# A minibinder against a cyanobacterial metalloprotease

The starting design was a helical minibinder of 77 residues, set against a metalloprotease from Cyanophyceae. It presented its second and third helices, and the loop between them, to a mostly helical patch of the enzyme.

Target sequence, possibly a single domain of the protein: MKRLKKLIVAAATAAVALSPIGAKAQSVEGAIEGVINYMTSLYEVNFNYVLEHQPTYSDCGVVTLAAFCPADNTVYINVEAVKGASDNPVFSLFVAAHETAHAVQWNLGIGGMDSGAVTIGTELQADCLAGDALSWMFSKLASVSGEEYEQMGYLVGLAAAQVGDYDYHDSAHHGTPEQRVSFALRGFAGENFQACLR

Starting binder sequence: DEIEEFLDEIRRVDPDSDKLPRFLVIIYRAVKAGILSPESGLELLEYLRDQVDNPEVLRIMDRFGEFVREEFPERLR

Folding the sequences together gives this model.
């Protein structure tokens, strides 16, 4: 507990110092890397990530938008596709956080990911973990007003509703847009990621 | 606005509370925009209550819940 809190504070401080939504994070790609690195540090897991600007081959097949592939333990993001998929400025960050949550689930053996089957519970937990990560990252921005933070939270909910419209790999259960909004906002509103593990 | 009144009341009762007032606004906006049903918004509010120890804040949250029900009557029975 105390050790984990110290690591979270250190990761939070490093994320603010390295990547506020400032000069380096102003690119969509830089912000995506910030999300991935924050979640990697928070959960103390190891996985690879590939940021491309076109469809990419993975050991799990072709990735046109974004995916986590357990077979090669890699998060794949087609930066151009996620940038172009929505006018919602949070959308690409939510997608990146969601796929990174699958990497976390796989490496920690949670959410049913270790069984090799993706279920609706797996997807909704990933949405919750994504909301939690983005809430923390946004709350640490020194120049964000309360109204801007509220708008960012709304945009996280909207992003969760929007991802239900995009094809990704052969999943049997994705949840309704409303269920995804509910779980993303549950994560965004929670004090920490523990709210998502129940 | 009526939302601001709820936020101001919470801040007066618990001046250190910053996140909770903002989450109430987020719930309201999501319900108003239609990406969340009023029922799901109220369920999120119940989830947030588990993180609140101050009885005066809990009472304000209950009044907020009633406000949400009254604001969207066509979605409630």
């Amino acid at each position: 507990m105390k050790r984990l809190k110290k690591l979270i504070v250190a990761a939070a401080t490093a994320a603010v110092a390295l990547s506020p939504i400032g000069a380096k994070a102003q690119s969509v790609e830089g912000a995506i890397e910030g999300v991935i690195n924050y979640m990697t540090s928070l959960y103390e897991v190891n996985f690879n990530y590939v940021l491309e600007h076109q469809p990419t081959y993975s050991d799990c097949g072709v990735v046109t938008l974004a995916a986590f592939c357990p077979a090669d333990n890699t998060v794949y993001i087609n930066v151009e596709a996620v940038k172009g998929a929505s006018d919602n400025p949070v959308f690409s960050l939510f997608v990146a956080a969601h796929e990174t949550a699958h990497a976390v689930q796989w490496n920690l053996g949670i959410g049913g990911m270790d069984s090799g089957a993706v279920t609706i519970g797996t997807e909704l937990q990933a949405d919750c973990l994504a909301g939690d990560a983005l809430s923390w990252m946004f709350s640490k921005l020194a120049s964000v007003s309360g109204e801007e933070y509220e708008q960012m939270g709304y945009l996280v909910g909207l992003a969760a509703a929007q991802v239900g419209d995009y094809d990704y790999h052969d999943s049997a259960h994705h949840g309704t847009p409303e269920q995804r909004v509910s779980f993303a906002l549950r994560g965004f509103a929670g004090e920490n990621f523990q709210a998502c593990l129940r | 606005d009526e939302i601001e009144e709820f936020l101001d009341e919470i801040r007066r009762v618990d001046p250190d509370s910053d996140k909770l007032p903002r989450f109430l606004v987020i719930i309201y906006r999501a319900v108003k925009a239609g990406i969340l049903s009023p029922e799901s918004g109220l369920e999120l509010l119940e989830y947030l209550r588990d993180q609140v120890d101050n009885p005066e804040v809990l009472r304000i949250m209950d009044r907020f819940g009633e406000f949400v029900r009254e604001e969207f009557p066509e979605r409630l029975r």

All structures here were computed, and the binding outcomes are predictions drawn from those models rather than measurements.

On the binder's second helix, Arg22 formed a salt bridge with target Glu150, Phe23 lay against Phe188 and Ala189, and Ile26 reached between Glu150, Gly153, Leu185 and Phe188. In the binder's loop, Ile35 rested on the target's Tyr154 and its neighbors, while Ser37 hydrogen-bonded to Glu178. The third helix brought Ser40, Leu44, Tyr47 and Gln51 along the target from Glu178 to Ala195.

Each variant was made from, and compared with, the best design up to that point, called the working design.

## Ala33Gly

The Ala33Gly variant was predicted to bind about as well as the working design. Ala33, late in the binder's second helix, had rested its methyl group against target Tyr154, and glycine only grazed that ring. This small contact apparently contributed little. The alanine stayed.

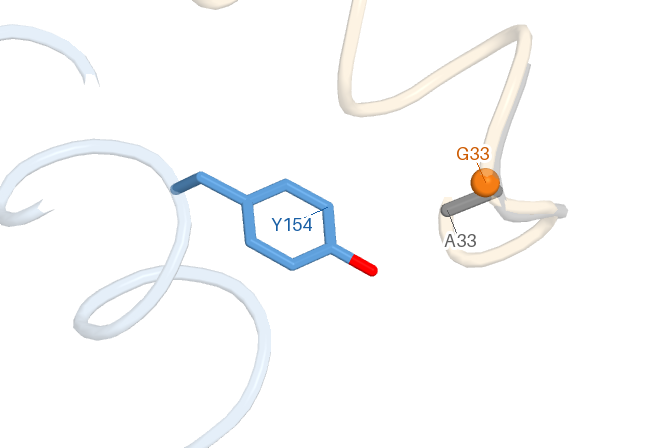
Ala33Gly beside target Tyr154, with the old side chain in gray, the new one in orange and the target's residues in blue. Only one of the repeated predictions is pictured each time, with dashes for its possible hydrogen bonds; a bond that most other predictions lack is treated as absent in the text.

## Ile26Met

The predicted effect of Ile26Met on binding was strongly unfavorable. Ile26 had sat in the middle of the second helix, against target Glu150, Gly153, Leu185 and Phe188; with methionine, the binder could not be placed reliably on the target. Methionine is also hydrophobic, but longer, unbranched and more flexible, so the site may need isoleucine's compact shape. The mutation was dropped.

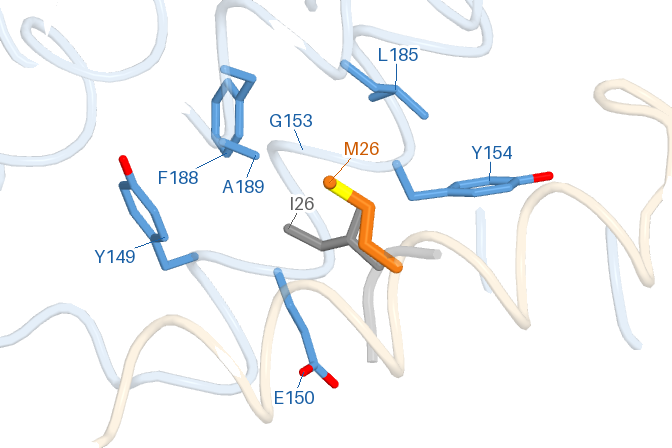
Ile26Met among target Glu150, Gly153, Leu185, Phe188 and their neighbors.

## Ile26Pro

Ile26Pro was computed to be strongly destabilizing for the complex. Proline still met target Glu150 and Gly153 but no longer reached Leu185 or Phe188. Binder Arg22 also lost its salt bridge to Glu150 and its contact with Gly146, and binder Phe23 came away from Phe188. New contacts from binder Arg29 to Tyr154 and Gln51 to Gly190 did not compensate.

Proline lacks the amide hydrogen a helix needs, so it probably disturbed the backbone as well as underfilling the site. Ile26 was retained.

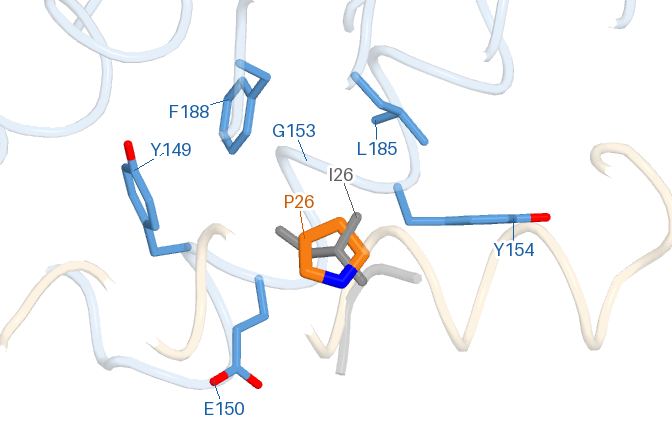
Ile26Pro with target Glu150, Gly153, Leu185 and Phe188 among the surrounding residues.

## Ser40Asn

With Ser40Asn, the modeled interface bound less well. Ser40, early in the third helix, had both touched and hydrogen-bonded to target Glu178. Asparagine remained against the glutamate without making the bond. Either the missing bond or the bulkier side chain could have been responsible, and this variant alone could not separate them. Serine was kept.

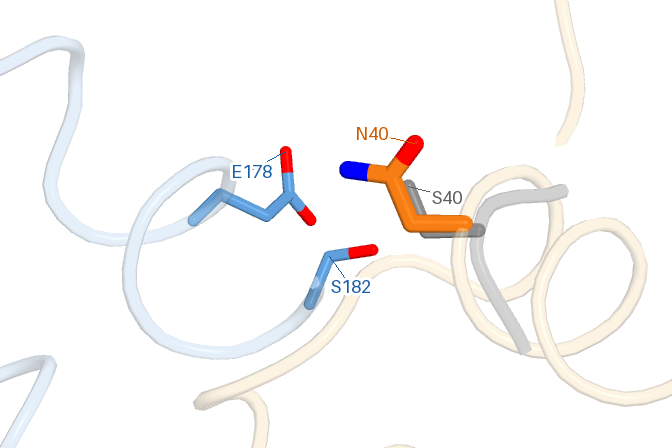
Ser40Asn near target Glu178 and Ser182.

## Gln51Arg

In the model, Gln51Arg probably left recognition of the target intact. The glutamine, on the third helix, had hydrogen-bonded to the backbone of target Glu191. Arginine only brushed Ala189, Gly190 and Glu191, and formed no salt bridge despite the nearby acid. The original bond therefore seemed dispensable, but with nothing gained, Gln51 remained.

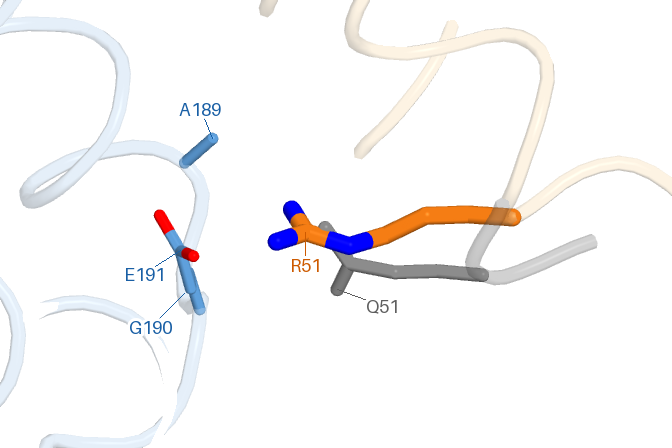
Gln51Arg alongside target Ala189, Gly190 and Glu191.

## Phe23Ile

Incorporating Phe23Ile was predicted to raise affinity. Isoleucine met the same target residues as phenylalanine had, Phe188 and Ala189. The difference appeared one helical turn away, where binder Lys19 now hydrogen-bonded to target Ser135 and the backbone of Phe188, and lay against Ala189.

A plausible reading is that the compact, beta-branched side chain preserved the hydrophobic contact while letting the lysine settle onto the target. This variant became the working design.

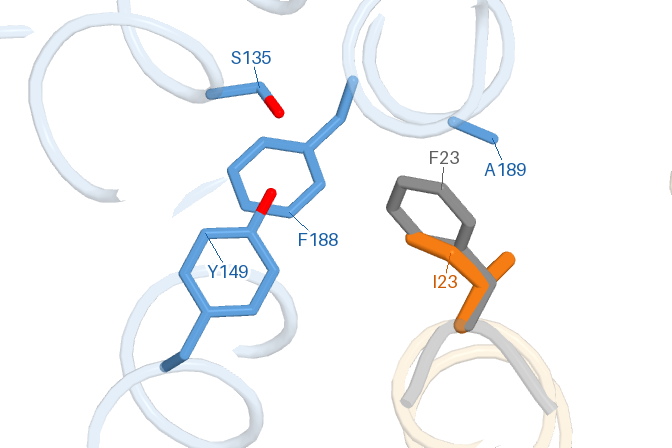
Phe23Ile with target Ser135, Tyr149, Phe188 and Ala189.

## Arg22Val

Predicted binding of the Arg22Val variant was far weaker than that of the working design. Arg22, on the second helix, had lain along target Gly146, Tyr149 and Glu150 and paired its charge with the glutamate. The valine variant gave no trustworthy binding arrangement. A short, neutral side chain can supply neither the reach nor the salt bridge, which likely explains the loss. Arginine stayed.

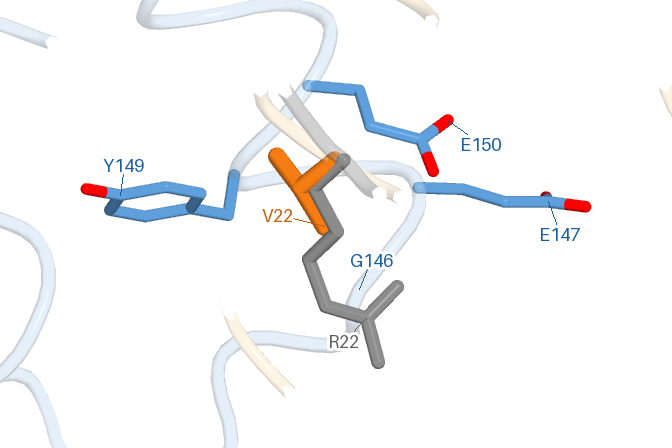
Arg22Val, overlaid on the earlier design's pose, near target Gly146, Glu147, Tyr149 and Glu150.

## Arg22Trp/Leu44Val

Together, Arg22Trp/Leu44Val had a strongly unfavorable predicted effect on binding, and the model found no convincing placement for the binder. Tryptophan offered bulk at position 22 but no charge for target Glu150. Valine shortened a third-helix side chain that had lain against target Leu185 and Arg186.

Losing the arginine might have been enough, given Arg22Val, but the share of each mutation could not be determined. Neither was carried forward.

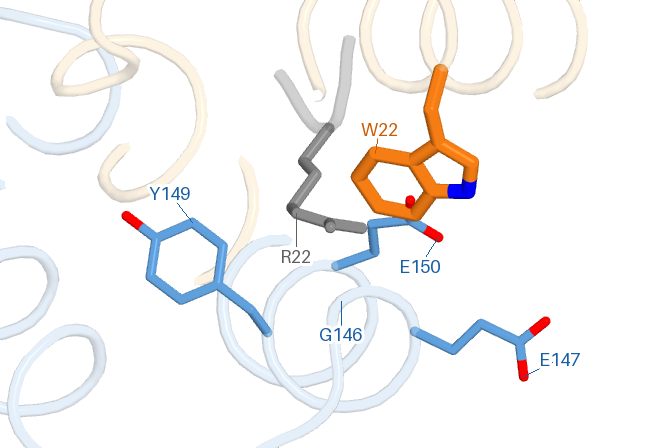
Arg22Trp from the double variant, overlaid on the earlier design's pose, near target Gly146, Glu147, Tyr149 and Glu150.

## Glu2Arg

Glu2Arg came out neutral for predicted binding. This position on the binder's first helix made no consistent contact with the target as either residue, which probably explains why reversing its charge mattered so little. Binder Gln51 picked up a contact with target Gly190, to no evident benefit. The working design kept Glu2.

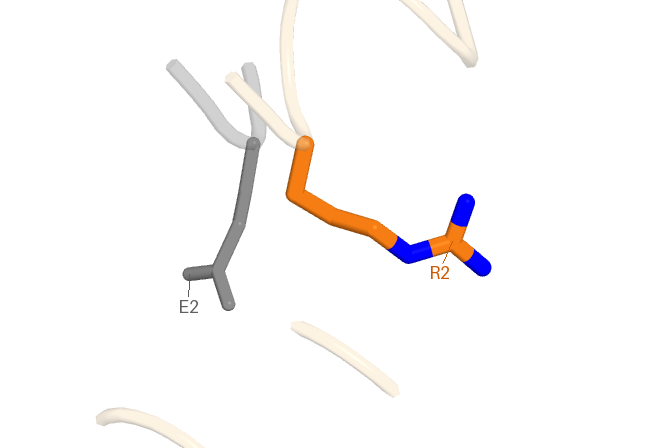
Glu2Arg, with no target residue close enough to be shown.

## Ile23Leu

The Ile23Leu variant was modeled as binding the target less well. Leucine still touched target Phe188 and Ala189, but binder Lys19 lost its hydrogen bonds to Ser135 and the Phe188 backbone, along with its contact with Ala189.

Leucine and isoleucine are the same size and differ in where they branch. Since only isoleucine, of the residues tried here, brought the lysine into play, shape seemed to count for more than size alone. Ile23 was retained.

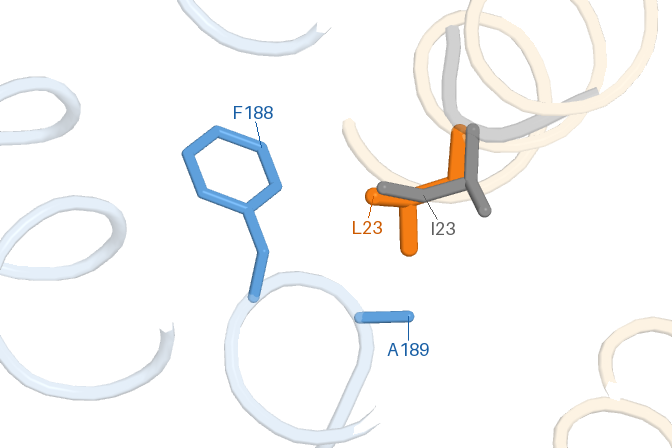
Ile23Leu against target Phe188 and Ala189.

## Ile35His

According to the model, Ile35His probably impaired recognition of the target. From the binder's loop, Ile35 had covered target Tyr154, Gly157, Leu158, Ala161 and Val181. Histidine stayed against the larger of these and added a hydrogen bond to Tyr154, but lost Gly157 and Ala161. Elsewhere, binder Gln51 gained contact with Gly190.

A flat, polar ring presumably fitted this largely nonpolar patch less well, and the hydrogen bond did not make up the difference. Isoleucine stayed.

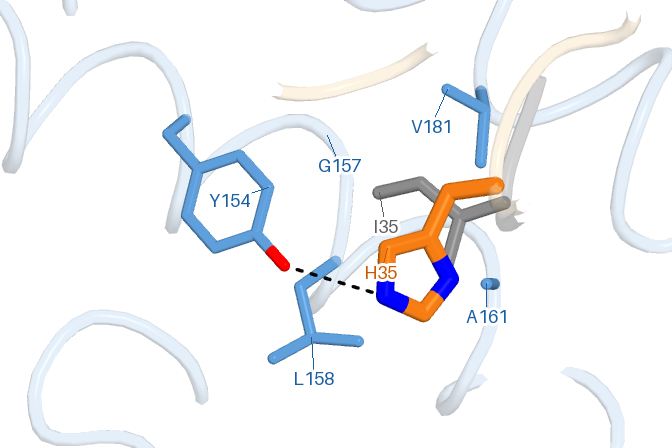
Ile35His among target Tyr154, Gly157, Leu158, Ala161 and Val181.

## Leu48Gln

Introducing Leu48Gln was predicted to reduce affinity. Leu48, on the third helix, had been seated against target Ala189, which glutamine scarcely reached. Binder Ile23 also lost contact with Phe188, and binder Lys19 gave up its hydrogen bond to Ser135 while gaining one to the Ala189 backbone. A polar amide here may have loosened the hydrophobic cluster around Phe188 and Ala189. The mutation was discarded.

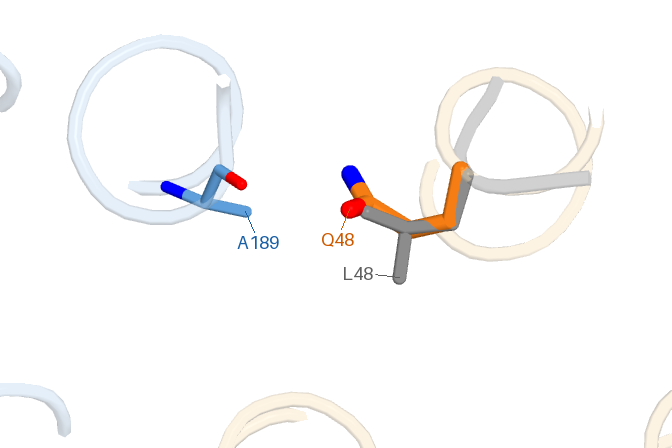
Leu48Gln next to target Ala189.

## Leu48Ile

For Leu48Ile, computed binding was on par with that of the working design. Isoleucine preserved leucine's contact with target Ala189. Set beside the glutamine result, this suggested that position 48 needed nonpolar character but was tolerant about branching. The working design kept Leu48.

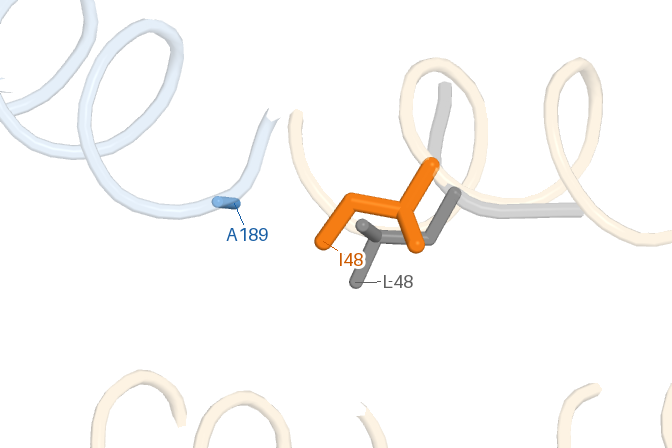
Leu48Ile next to target Ala189.

## Asp1Asn/Tyr47Trp

The predicted effect of Asp1Asn/Tyr47Trp on binding was favorable. On the third helix, tryptophan kept tyrosine's contacts with target Arg186 and Ala195 and extended to Gly190, which binder Gln51 now touched as well. Position 1 had no lasting contact with the target before or after.

The broader indole ring may have covered this surface more fully, but neither mutation was tested alone, so the gain belonged to the pair. Both were carried into the working design.

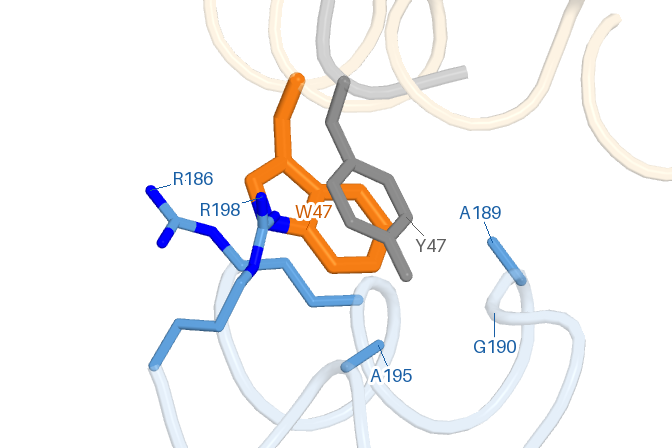
Tyr47Trp from the double variant, with target Arg186, Ala189, Gly190, Ala195 and Arg198.

## Ser40Gly/Arg77Gln

Ser40Gly/Arg77Gln was computed to be about neutral for binding. Glycine gave up serine's hydrogen bond to target Glu178 and made only glancing contact with it. Binder Trp47 came away from Gly190, and binder Gln51 no longer lay against Gly190 and Glu191. Position 77, the binder's C-terminus, stayed clear of the interface.

Glycine and asparagine both lacked the serine's bond, yet only the asparagine variant fared worse. That pointed to bulk as its likelier problem, although the backgrounds differed and Arg77Gln was not tested separately. Neither mutation was adopted.

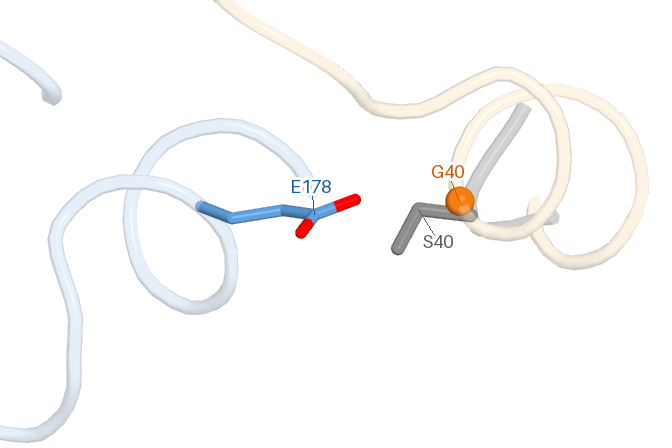
Ser40Gly from the double variant, beside target Glu178.

## The final design

The best design overall carried Asp1Asn/Phe23Ile/Tyr47Trp and was predicted to bind better than the starting design. Its interface was modeled with confidence, and included hydrogen bonds from binder Lys19 to Ser135 and the backbone of Phe188 and Gly190, and a salt bridge from binder Asp50 to target Arg198.

Final binder sequence: NEIEEFLDEIRRVDPDSDKLPRILVIIYRAVKAGILSPESGLELLEWLRDQVDNPEVLRIMDRFGEFVREEFPERLR

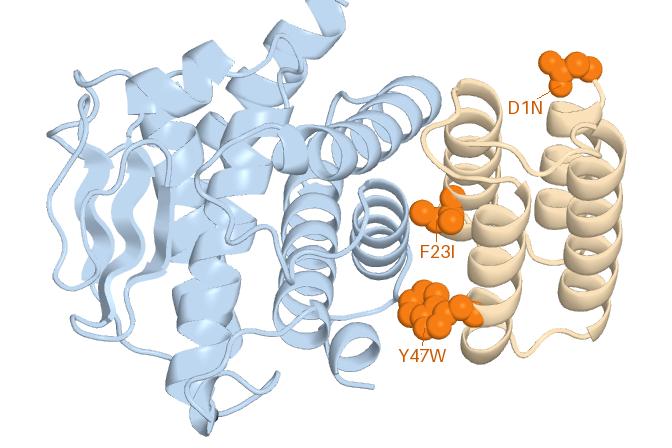
The whole final complex, with the target in pale blue, the binder in pale orange and the side chains that differ from the start as orange spheres.

## What this target wants from a binder

The predictions favored a second helix anchored by Arg22, paired with target Glu150, and by Ile26, fitted between Gly153, Leu185 and Phe188. They preferred isoleucine at binder position 23 over phenylalanine or leucine, apparently because it let Lys19 hydrogen-bond to the target.

Elsewhere on the binder, they favored aliphatic side chains: isoleucine at 35 for the patch around target Tyr154, and leucine or isoleucine at 48 against Ala189. A small residue suited position 40, beside target Glu178. Tryptophan at 47, over target Arg186 and Ala195, was favored with the caveat that it arrived together with Asp1Asn. Positions 2, 33 and 51 tolerated the substitutions tried.

The predictions argued most strongly against removing Arg22 or putting methionine or proline at 26, and also against polar residues at 35 and 48 and asparagine at 40.